# Tuning an antibody interface against MntR

The target was MntR, a manganese-responsive transcriptional regulator from Pseudomonadota. Its site was a mostly helical surface, rich in acidic side chains interspersed with arginines, histidines and leucines.

Target sequence: MTSPTLPQPPAPDERAGEDTQAARHASARAGRASAVLEDYVELIDDLLREHGEARPTDLARRLGVSHATAIKSIARLKALNLAHSRPYRGVFLTPEGHALADKVRTRHRVVVDLLKAVGVPPDVAESDAEGLEHHVSDATLEAFANFLRRG

Starting antibody Fv: VH: EVQLVESGGGLVQPGGSLRLSCAASGFTFSDYQIHWVRQAPGKGLEWVASIYSPSDKTSYADSVKGRFTISADTSKNTAYLQMNSLRAEDTAVYYCARSFYYESRFLGKSSFTYIDYWGQGTLVTVSS VL: DIQMTQSPSSLSASVGDRVTITCRASQSINYNLAWYQQKPGKAPKLLIYSADLLQSGVPSRFSGSRSGTDFTLTISSLQPEDFATYYCQQYYGLPFTFGQGTKVEIK

Predicted starting complex, target first:
Amino acid sequence: MTSPTLPQPPAPDERAGEDTQAARHASARAGRASAVLEDYVELIDDLLREHGEARPTDLARRLGVSHATAIKSIARLKALNLAHSRPYRGVFLTPEGHALADKVRTRHRVVVDLLKAVGVPPDVAESDAEGLEHHVSDATLEAFANFLRRG
Amino acid sequence: EVQLVESGGGLVQPGGSLRLSCAASGFTFSDYQIHWVRQAPGKGLEWVASIYSPSDKTSYADSVKGRFTISADTSKNTAYLQMNSLRAEDTAVYYCARSFYYESRFLGKSSFTYIDYWGQGTLVTVSS
Amino acid sequence: DIQMTQSPSSLSASVGDRVTITCRASQSINYNLAWYQQKPGKAPKLLIYSADLLQSGVPSRFSGSRSGTDFTLTISSLQPEDFATYYCQQYYGLPFTFGQGTKVEIK
């Protein structure tokens, strides 16, 4: 024993256990926050396509949140380089925001189609996809898509 | 590379029928609405019909309702326009065109979007 | 039906000129207006969507604007390849309708 007198750090299993559980809770909270921002990105894109403009008041109304909450979420999107504003035109997506909107839509379709393929009724498949899709990995989505192509 | 290739145009007598085809490639067919837009010689553009094939959602201009039927075969990435009871005023170049289509889960309705790609067109001539 | 009144029906201009084409909707259509370019014997090509958004690959000399139900396509410095007929189109509601067209001739 060349170094028996040094204080040892806490046992890795005990600290890893606490850190891993805390990391899982933090990851779950971050996942829910990311899901909310993904909803904003998709809705902004939908409003731009449907009405030619996306206003904070429309975002708040359709997401069932306060105007203040919508403003904070838009500011978060801007900080993440997913959105920007134009005076008198409202909120727009950056190229990164558009890519995320496209990813979210594609993910939604794949998840819904998989659920239907395994026998879930269409209305239930849409609702369940909303809760599930934000937590599905890219690898799982690819597997779902491959299964759907086989038939 | 996006392609929309129309075929089936030609000369036909009044009261006759033709079937136009629009073969699509280079994009996911089920993401798009397909339109037929026509242009009479020396005239402007007139929308004729539209289809979103996954839900068989169709729309027609009043001038062609009851005479024209739009359809699609998603497995062949092809849209069709069956034209019956043809009249001289149906003489035109018929363009196949596409618009991105998405039923918003937030807005609860189909979106009307702009045409982002047009085929080369096929000429239909209705004359005696 | 939503009528789209486009003007002028034709114009002649020199290379380098600023060209303005207008289109008026018979009712509010929000920003649901597109501009297309059609060269002789060719299919239309999208230039502008949502009234003022430039389609990918379209030169920045093209721009669009909206004031109420009045819409404008501007070519800031006309080039020889801009000889064409231009159409506006509303996609706010069915039936989709087009303006009558504006033929731009290069002097």

All structures were computed, and each change in binding reflects a prediction model's assessment of the interface, not a measurement. Numbering runs sequentially along each chain. Binder residues are labelled heavy-chain or light-chain, and their contacts are target residues.

## 1. Heavy-chain D31→S and light-chain S50→N

Heavy-chain D31 in CDR-H1 formed a salt bridge with target R109, while light-chain S50 in CDR-L2 grazed L48 and R89. The mutant ranked worse than the start, which remained the incumbent, the best design so far. No reliable pose emerged. Losing the salt bridge may have mattered, but either edit could have been responsible.

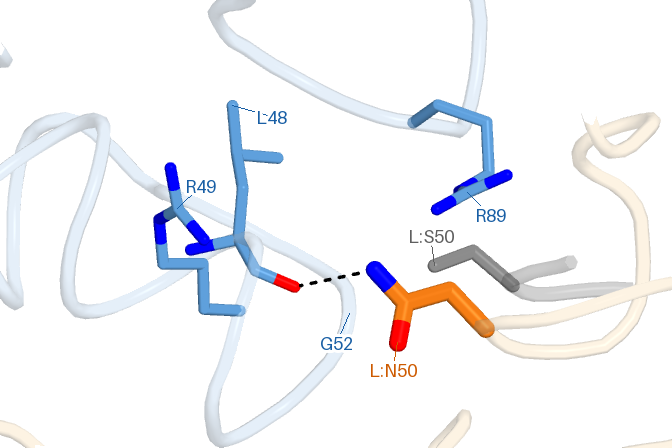
Light-chain S50→N, old side chain gray and new orange, with target L48, R49, G52 and R89 in blue. Only one of the repeated predictions is pictured each time, with dashes for its possible hydrogen bonds; some don't hold up in repeat predictions, and the text doesn't count them.

## 2. Heavy-chain Y102→L and light-chain D52→S

Heavy-chain Y102 in CDR-H3 lay against target D46 and R105, and light-chain D52 in CDR-L2 paired with R86 and R89. Predicted binding was far weaker, and the antibody could not be placed confidently. Removing the aromatic ring, the complementary charge, or both plausibly explained this.

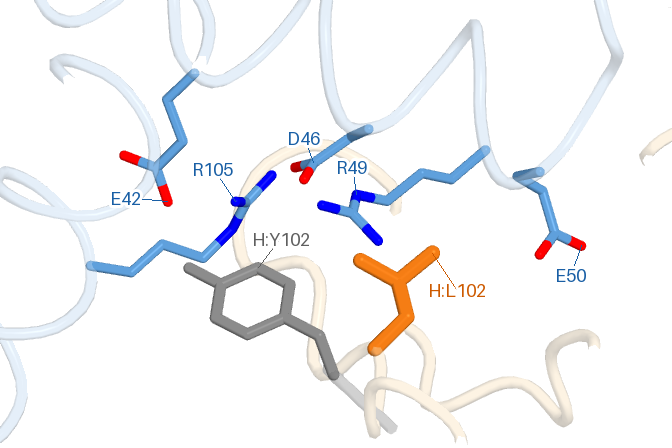
Heavy-chain Y102→L with target D46, R49 and R105.

## 3. Heavy-chain F106→R and light-chain D52→Q

Heavy-chain F106 in CDR-H3 nestled among target D39, E42, L43 and L63, while light-chain D52 bridged R86 and R89. This mutant ranked far worse and had no dependable pose. Arginine probably suited the leucines poorly, although the accompanying loss of negative charge confounded that reading.

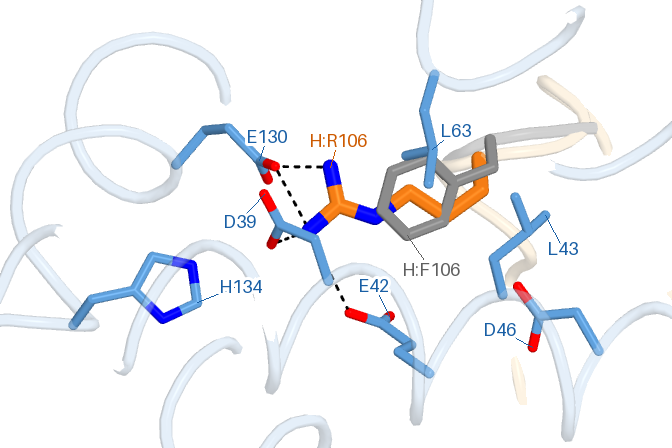
Heavy-chain F106→R with target D39, E42, L43 and L63.

## 4. Heavy-chain P54→R and light-chain Y92→K

Neither heavy-chain P54 in CDR-H2 nor light-chain Y92 in CDR-L3 touched the target consistently. The mutant was predicted to bind more tightly and became the incumbent. The new arginine leaned on target R109 despite their like charges, and the lysine just reached E50 and H51. Long, basic side chains may have extended the interface.

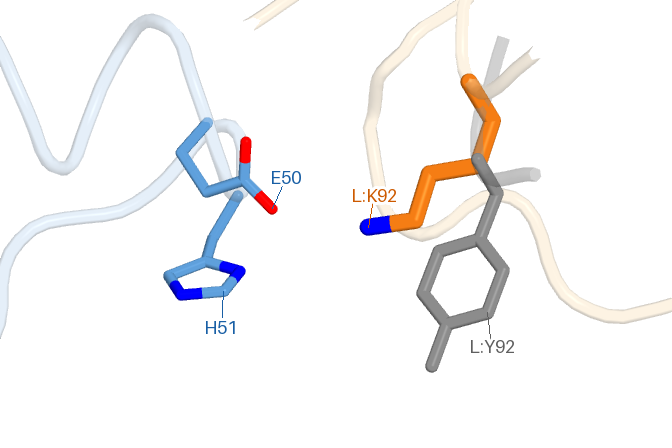
Light-chain Y92→K with target E50 and H51.

## 5. Heavy-chain L107→I and T113→S

In CDR-H3, heavy-chain L107 rested against target D46, L47, E50 and R62, and heavy-chain T113 skimmed R49. Predicted binding was essentially unchanged, so the incumbent stayed. Isoleucine kept those partners except R62, and serine still skimmed R49, suggesting tolerance for conservative edits.

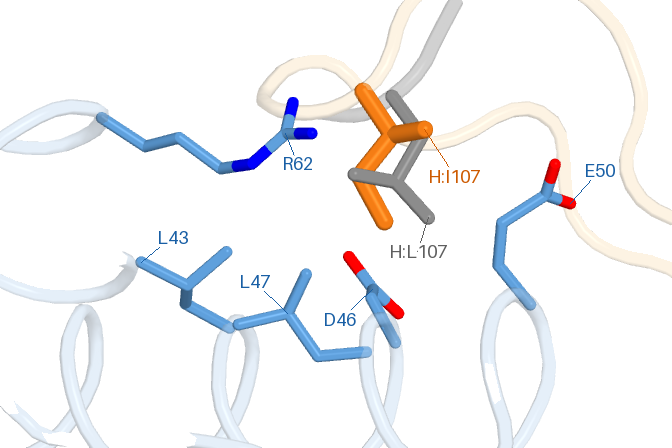
Heavy-chain L107→I with target D46, L47, E50 and R62.

## 6. Heavy-chain R105→Y and light-chain Y31→H

Heavy-chain R105 in CDR-H3 made salt bridges with target D39, E42, E130 and E133. Light-chain Y31 in CDR-L1 covered G52, E53 and R89. Together the edits were expected to hurt greatly, and the pose became uncertain. Neutral tyrosine was the likelier cause, since it could not offset the clustered carboxylates.

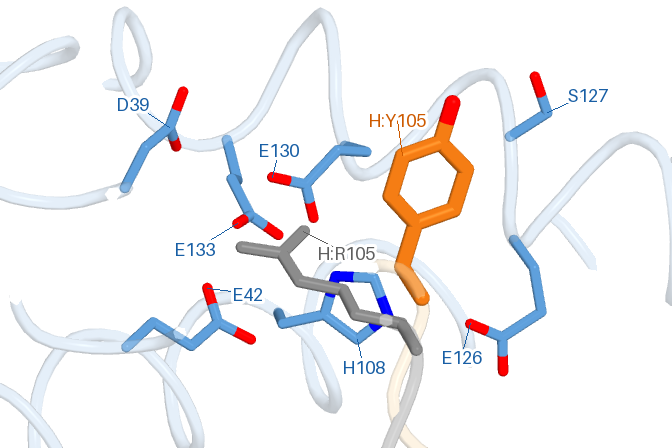
Heavy-chain R105→Y with target D39, E42, E130 and E133.

## 7. Heavy-chain F100→W and light-chain S50→Y

Heavy-chain F100 in CDR-H3 contacted target R49, and the backbone of light-chain S50 hydrogen-bonded to R89. The mutant ranked worse. Yet tryptophan added contact with target R105, and tyrosine met L48, R49 and G52 while keeping the backbone bond. These contacts did not explain the decline.

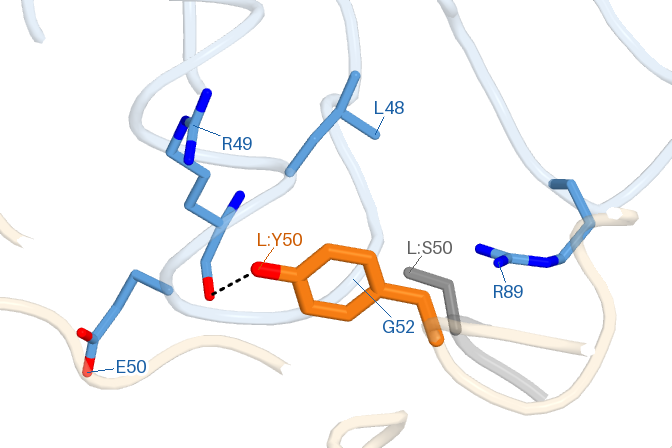
Light-chain S50→Y with target L48, R49, G52 and R89.

## 8. Light-chain N30→R

Light-chain N30 in CDR-L1 sat against target H51. The mutant ranked level with the incumbent and was not kept. Arginine gained a hydrogen bond to H51 and a salt bridge to E53, perhaps offset by the cost of desolvating and ordering a flexible side chain.

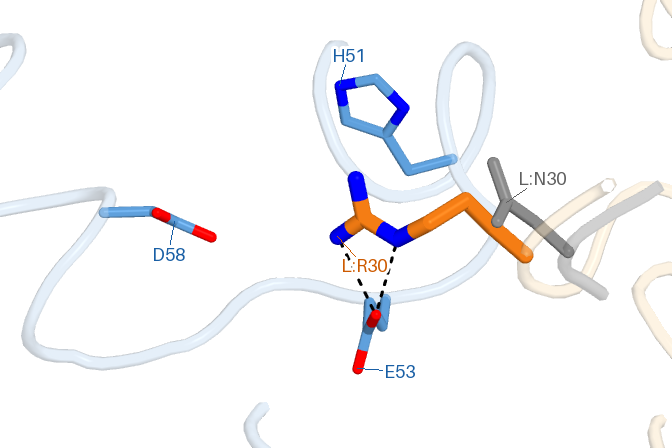
Light-chain N30→R with target H51, E53 and D58.

## 9. Heavy-chain S111→R

Heavy-chain S111 in CDR-H3 touched and hydrogen-bonded to target E50. The edit made little difference to predicted binding and was dropped. Arginine only brushed E50, and heavy-chain K109 lost its salt bridge there. Gains elsewhere, including a hydrogen bond from heavy-chain S110 to E50, may have compensated.

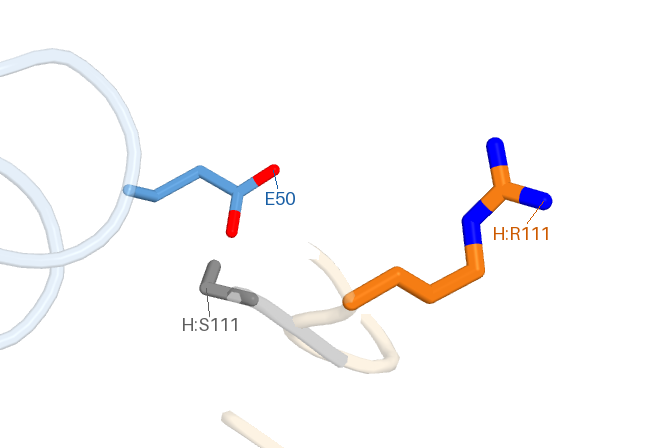
Heavy-chain S111→R with target E50.

## 10. Light-chain L53→Q and K92→Q

Light-chain L53 in CDR-L2 pressed against target F92, and light-chain K92 lightly touched E50 and H51. The mutant was predicted to bind more weakly. Light-chain Q53 merely grazed R86, R89 and F92, while light-chain Q92 had no lasting partner. Lost hydrophobic contact, lost charge attraction, or both could account for this.

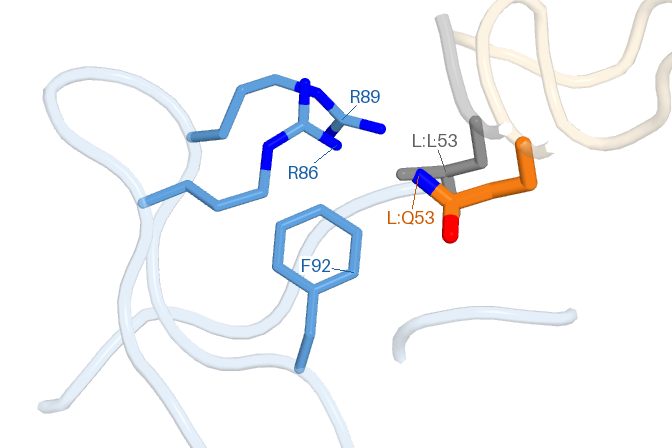
Light-chain L53→Q with target R86, R89 and F92.

## 11. Heavy-chain R105→Y

Here heavy-chain R105, the partner of target D39, E42, E130 and E133, changed alone. Predicted binding was far weaker, with no trustworthy pose. This edit was therefore sufficient for a loss like that of mutant 6, probably because the acidic cluster needed a positive charge.

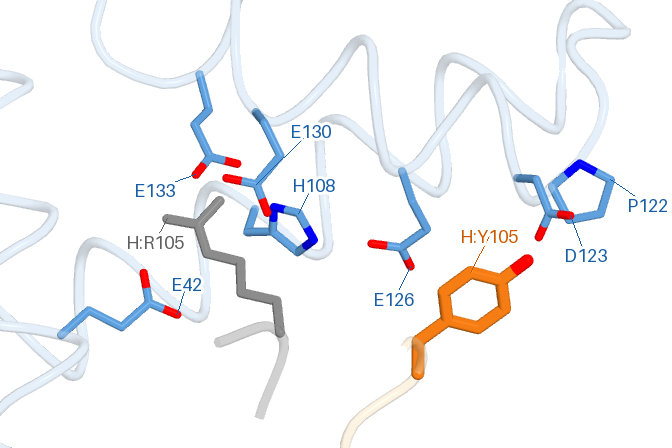
Heavy-chain R105→Y, laid onto the earlier design's pose, with target E42, H108, E130 and E133.

## 12. Heavy-chain D31→G and L107→F

Heavy-chain D31 paired with target R109, and heavy-chain L107 contacted D46, L47, E50 and R62. The combination was expected to hurt. Glycine gave up the salt bridge, whereas phenylalanine kept leucine's partners and added H51. The missing charge was a plausible cause, as in mutant 1, but neither mutant isolated it.

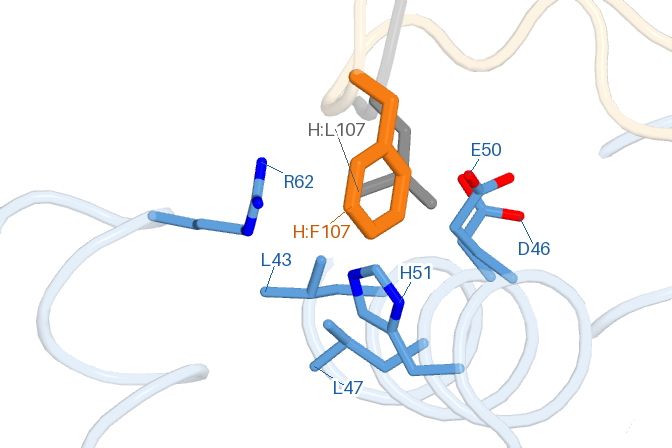
Heavy-chain L107→F with target D46, L47, E50, H51 and R62.

## 13. Heavy-chain L107→I and S111→N

Heavy-chain L107 lay among target D46, L47, E50 and R62, while heavy-chain S111 hydrogen-bonded to E50. The mutant ranked about the same, leaving the incumbent in place. Isoleucine again lost R62, and asparagine scarcely reached E50, suggesting that serine's hydrogen bond was dispensable.

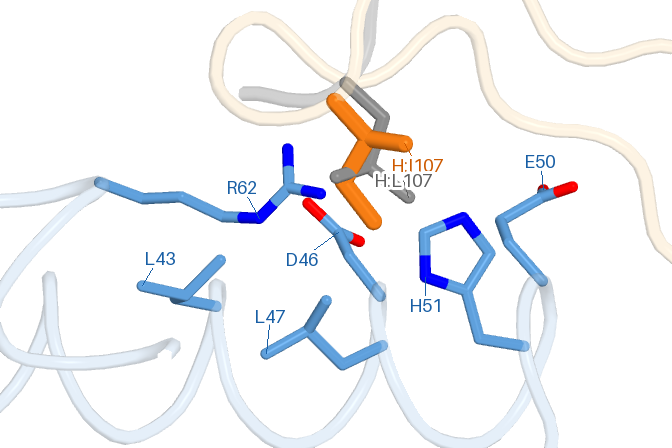
Heavy-chain L107→I with target L43, D46, L47, E50 and R62.

## 14. Heavy-chain T113→S and light-chain Y31→N

Heavy-chain T113 grazed target R49, and light-chain Y31 rested on G52, E53 and R89. Predicted binding was stronger, and both edits were carried forward. Serine still grazed R49 and asparagine only brushed L48, but the pose shifted: heavy-chain D31 engaged R109 more fully, and heavy-chain R54 paired with D113. Removing the bulky ring may have allowed this resettling, though it was not tested alone.

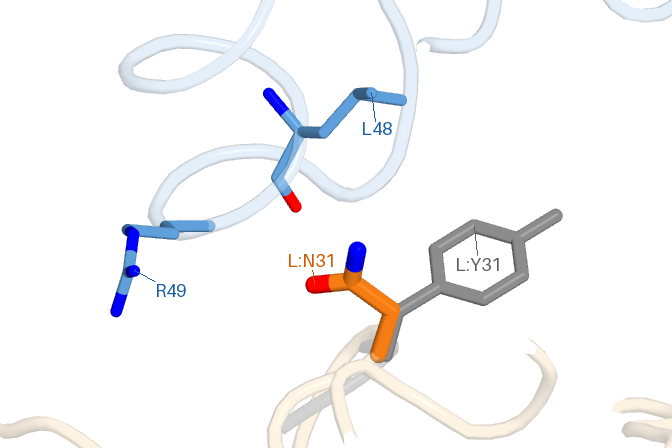
Light-chain Y31→N with target L48 and R49, the old binder laid onto the new pose.

## 15. Heavy-chain S111→I

Heavy-chain S111 still hydrogen-bonded to target E50. This single edit ranked better and gave a new incumbent. Isoleucine lay against both R49 and E50, and heavy-chain Y102 regained contact with D46. Charged side chains have nonpolar stems, which isoleucine probably covered better than arginine or asparagine had, although those were tried before the pose shifted.

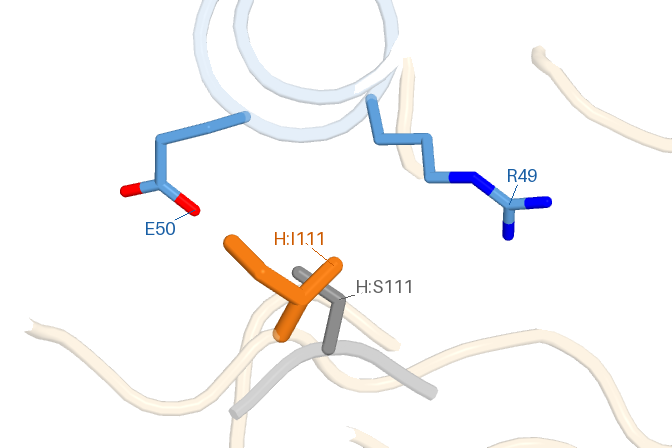
Heavy-chain S111→I with target R49 and E50.

## 16. Heavy-chain S104→D and light-chain N31→D

Heavy-chain S104 in CDR-H3 hydrogen-bonded to target D46, while light-chain N31 skirted L48, R49 and G52. The mutant was predicted to bind far more weakly, and its placement was unresolved. Repulsion between heavy-chain D104 and target D46 was a likely reason, though the other aspartate could have contributed.

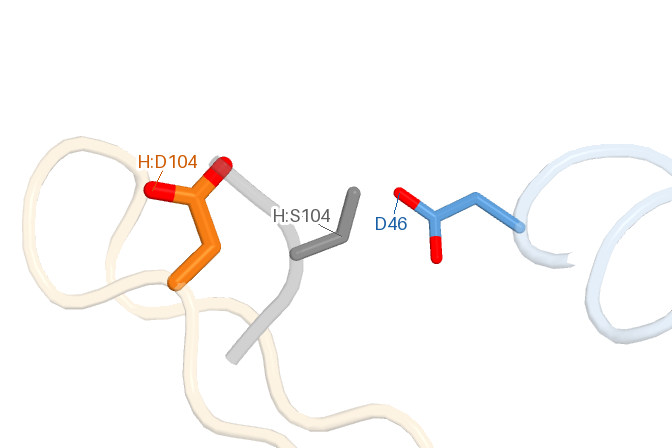
Heavy-chain S104→D, laid onto the earlier design's pose, with target D46.

## 17. Light-chain N30→S and N32→Q

In CDR-L1, light-chain N30 touched target H51 and hydrogen-bonded to the E50 backbone, while light-chain N32 bonded to the R49 backbone. The pair was expected to help and was kept. Serine stayed against H51 and bonded to its backbone, and the longer glutamine settled against E50. Together they may have fitted this helix end more closely.

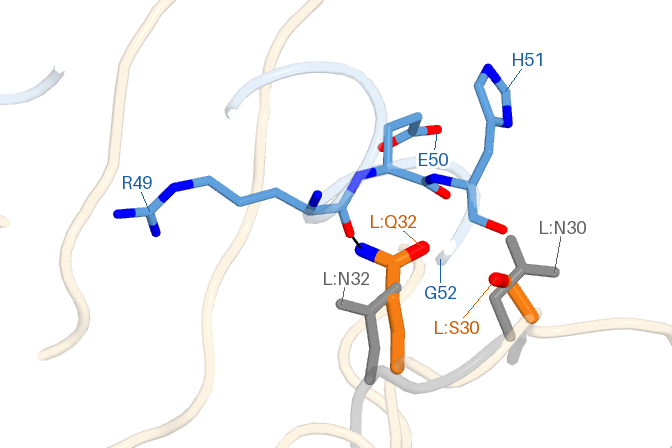
Light-chain N30→S and N32→Q with target R49, E50, H51 and G52.

## What MntR wanted from a binder

Mutant 17 was the best overall, ranking far better than the start with a confidently predicted interface. It carried heavy-chain P54→R, S111→I and T113→S, and light-chain N30→S, Y31→N, N32→Q and Y92→K.

Final sequence: VH: EVQLVESGGGLVQPGGSLRLSCAASGFTFSDYQIHWVRQAPGKGLEWVASIYSRSDKTSYADSVKGRFTISADTSKNTAYLQMNSLRAEDTAVYYCARSFYYESRFLGKSIFSYIDYWGQGTLVTVSS VL: DIQMTQSPSSLSASVGDRVTITCRASQSISNQLAWYQQKPGKAPKLLIYSADLLQSGVPSRFSGSRSGTDFTLTISSLQPEDFATYYCQQYKGLPFTFGQGTKVEIK

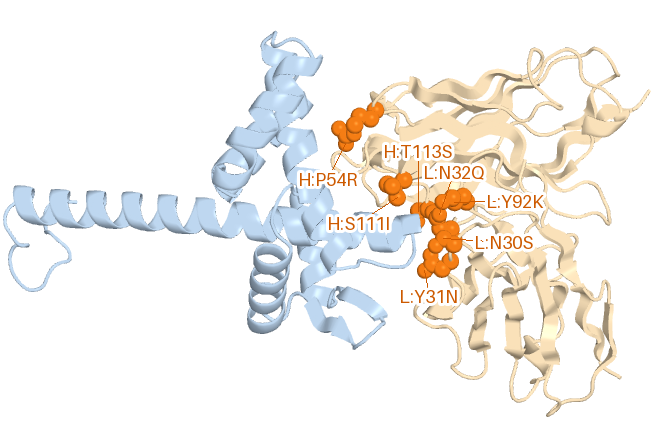
The final complex, target pale blue and binder pale orange, with side chains that differ from the start as orange spheres.

The predictions favored an interface centered on CDR-H3. Single edits gave the clearest evidence, supporting positive heavy-chain R105 in the acidic cluster and nonpolar heavy-chain I111 against target R49 and E50. Paired edits suggested keeping aromatic heavy-chain Y102 and F106, and small, neutral heavy-chain S104 beside target D46. Heavy-chain position 107 accepted leucine or isoleucine.

Around that core, the favored design matched charges: heavy-chain D31 with target R109, heavy-chain R54 with D113, and heavy-chain K109 and light-chain K92 with E50. Polar, uncharged residues filled light-chain positions 30 to 32.

The predictions argued against removing the central arginine and, less directly, against placing an acid beside target D46, neutralizing heavy-chain D31 or light-chain D52, or making light-chain L53 polar. Enlarging heavy-chain F100 and light-chain S50 together was also disfavored: extra contacts alone did not ensure stronger predicted binding.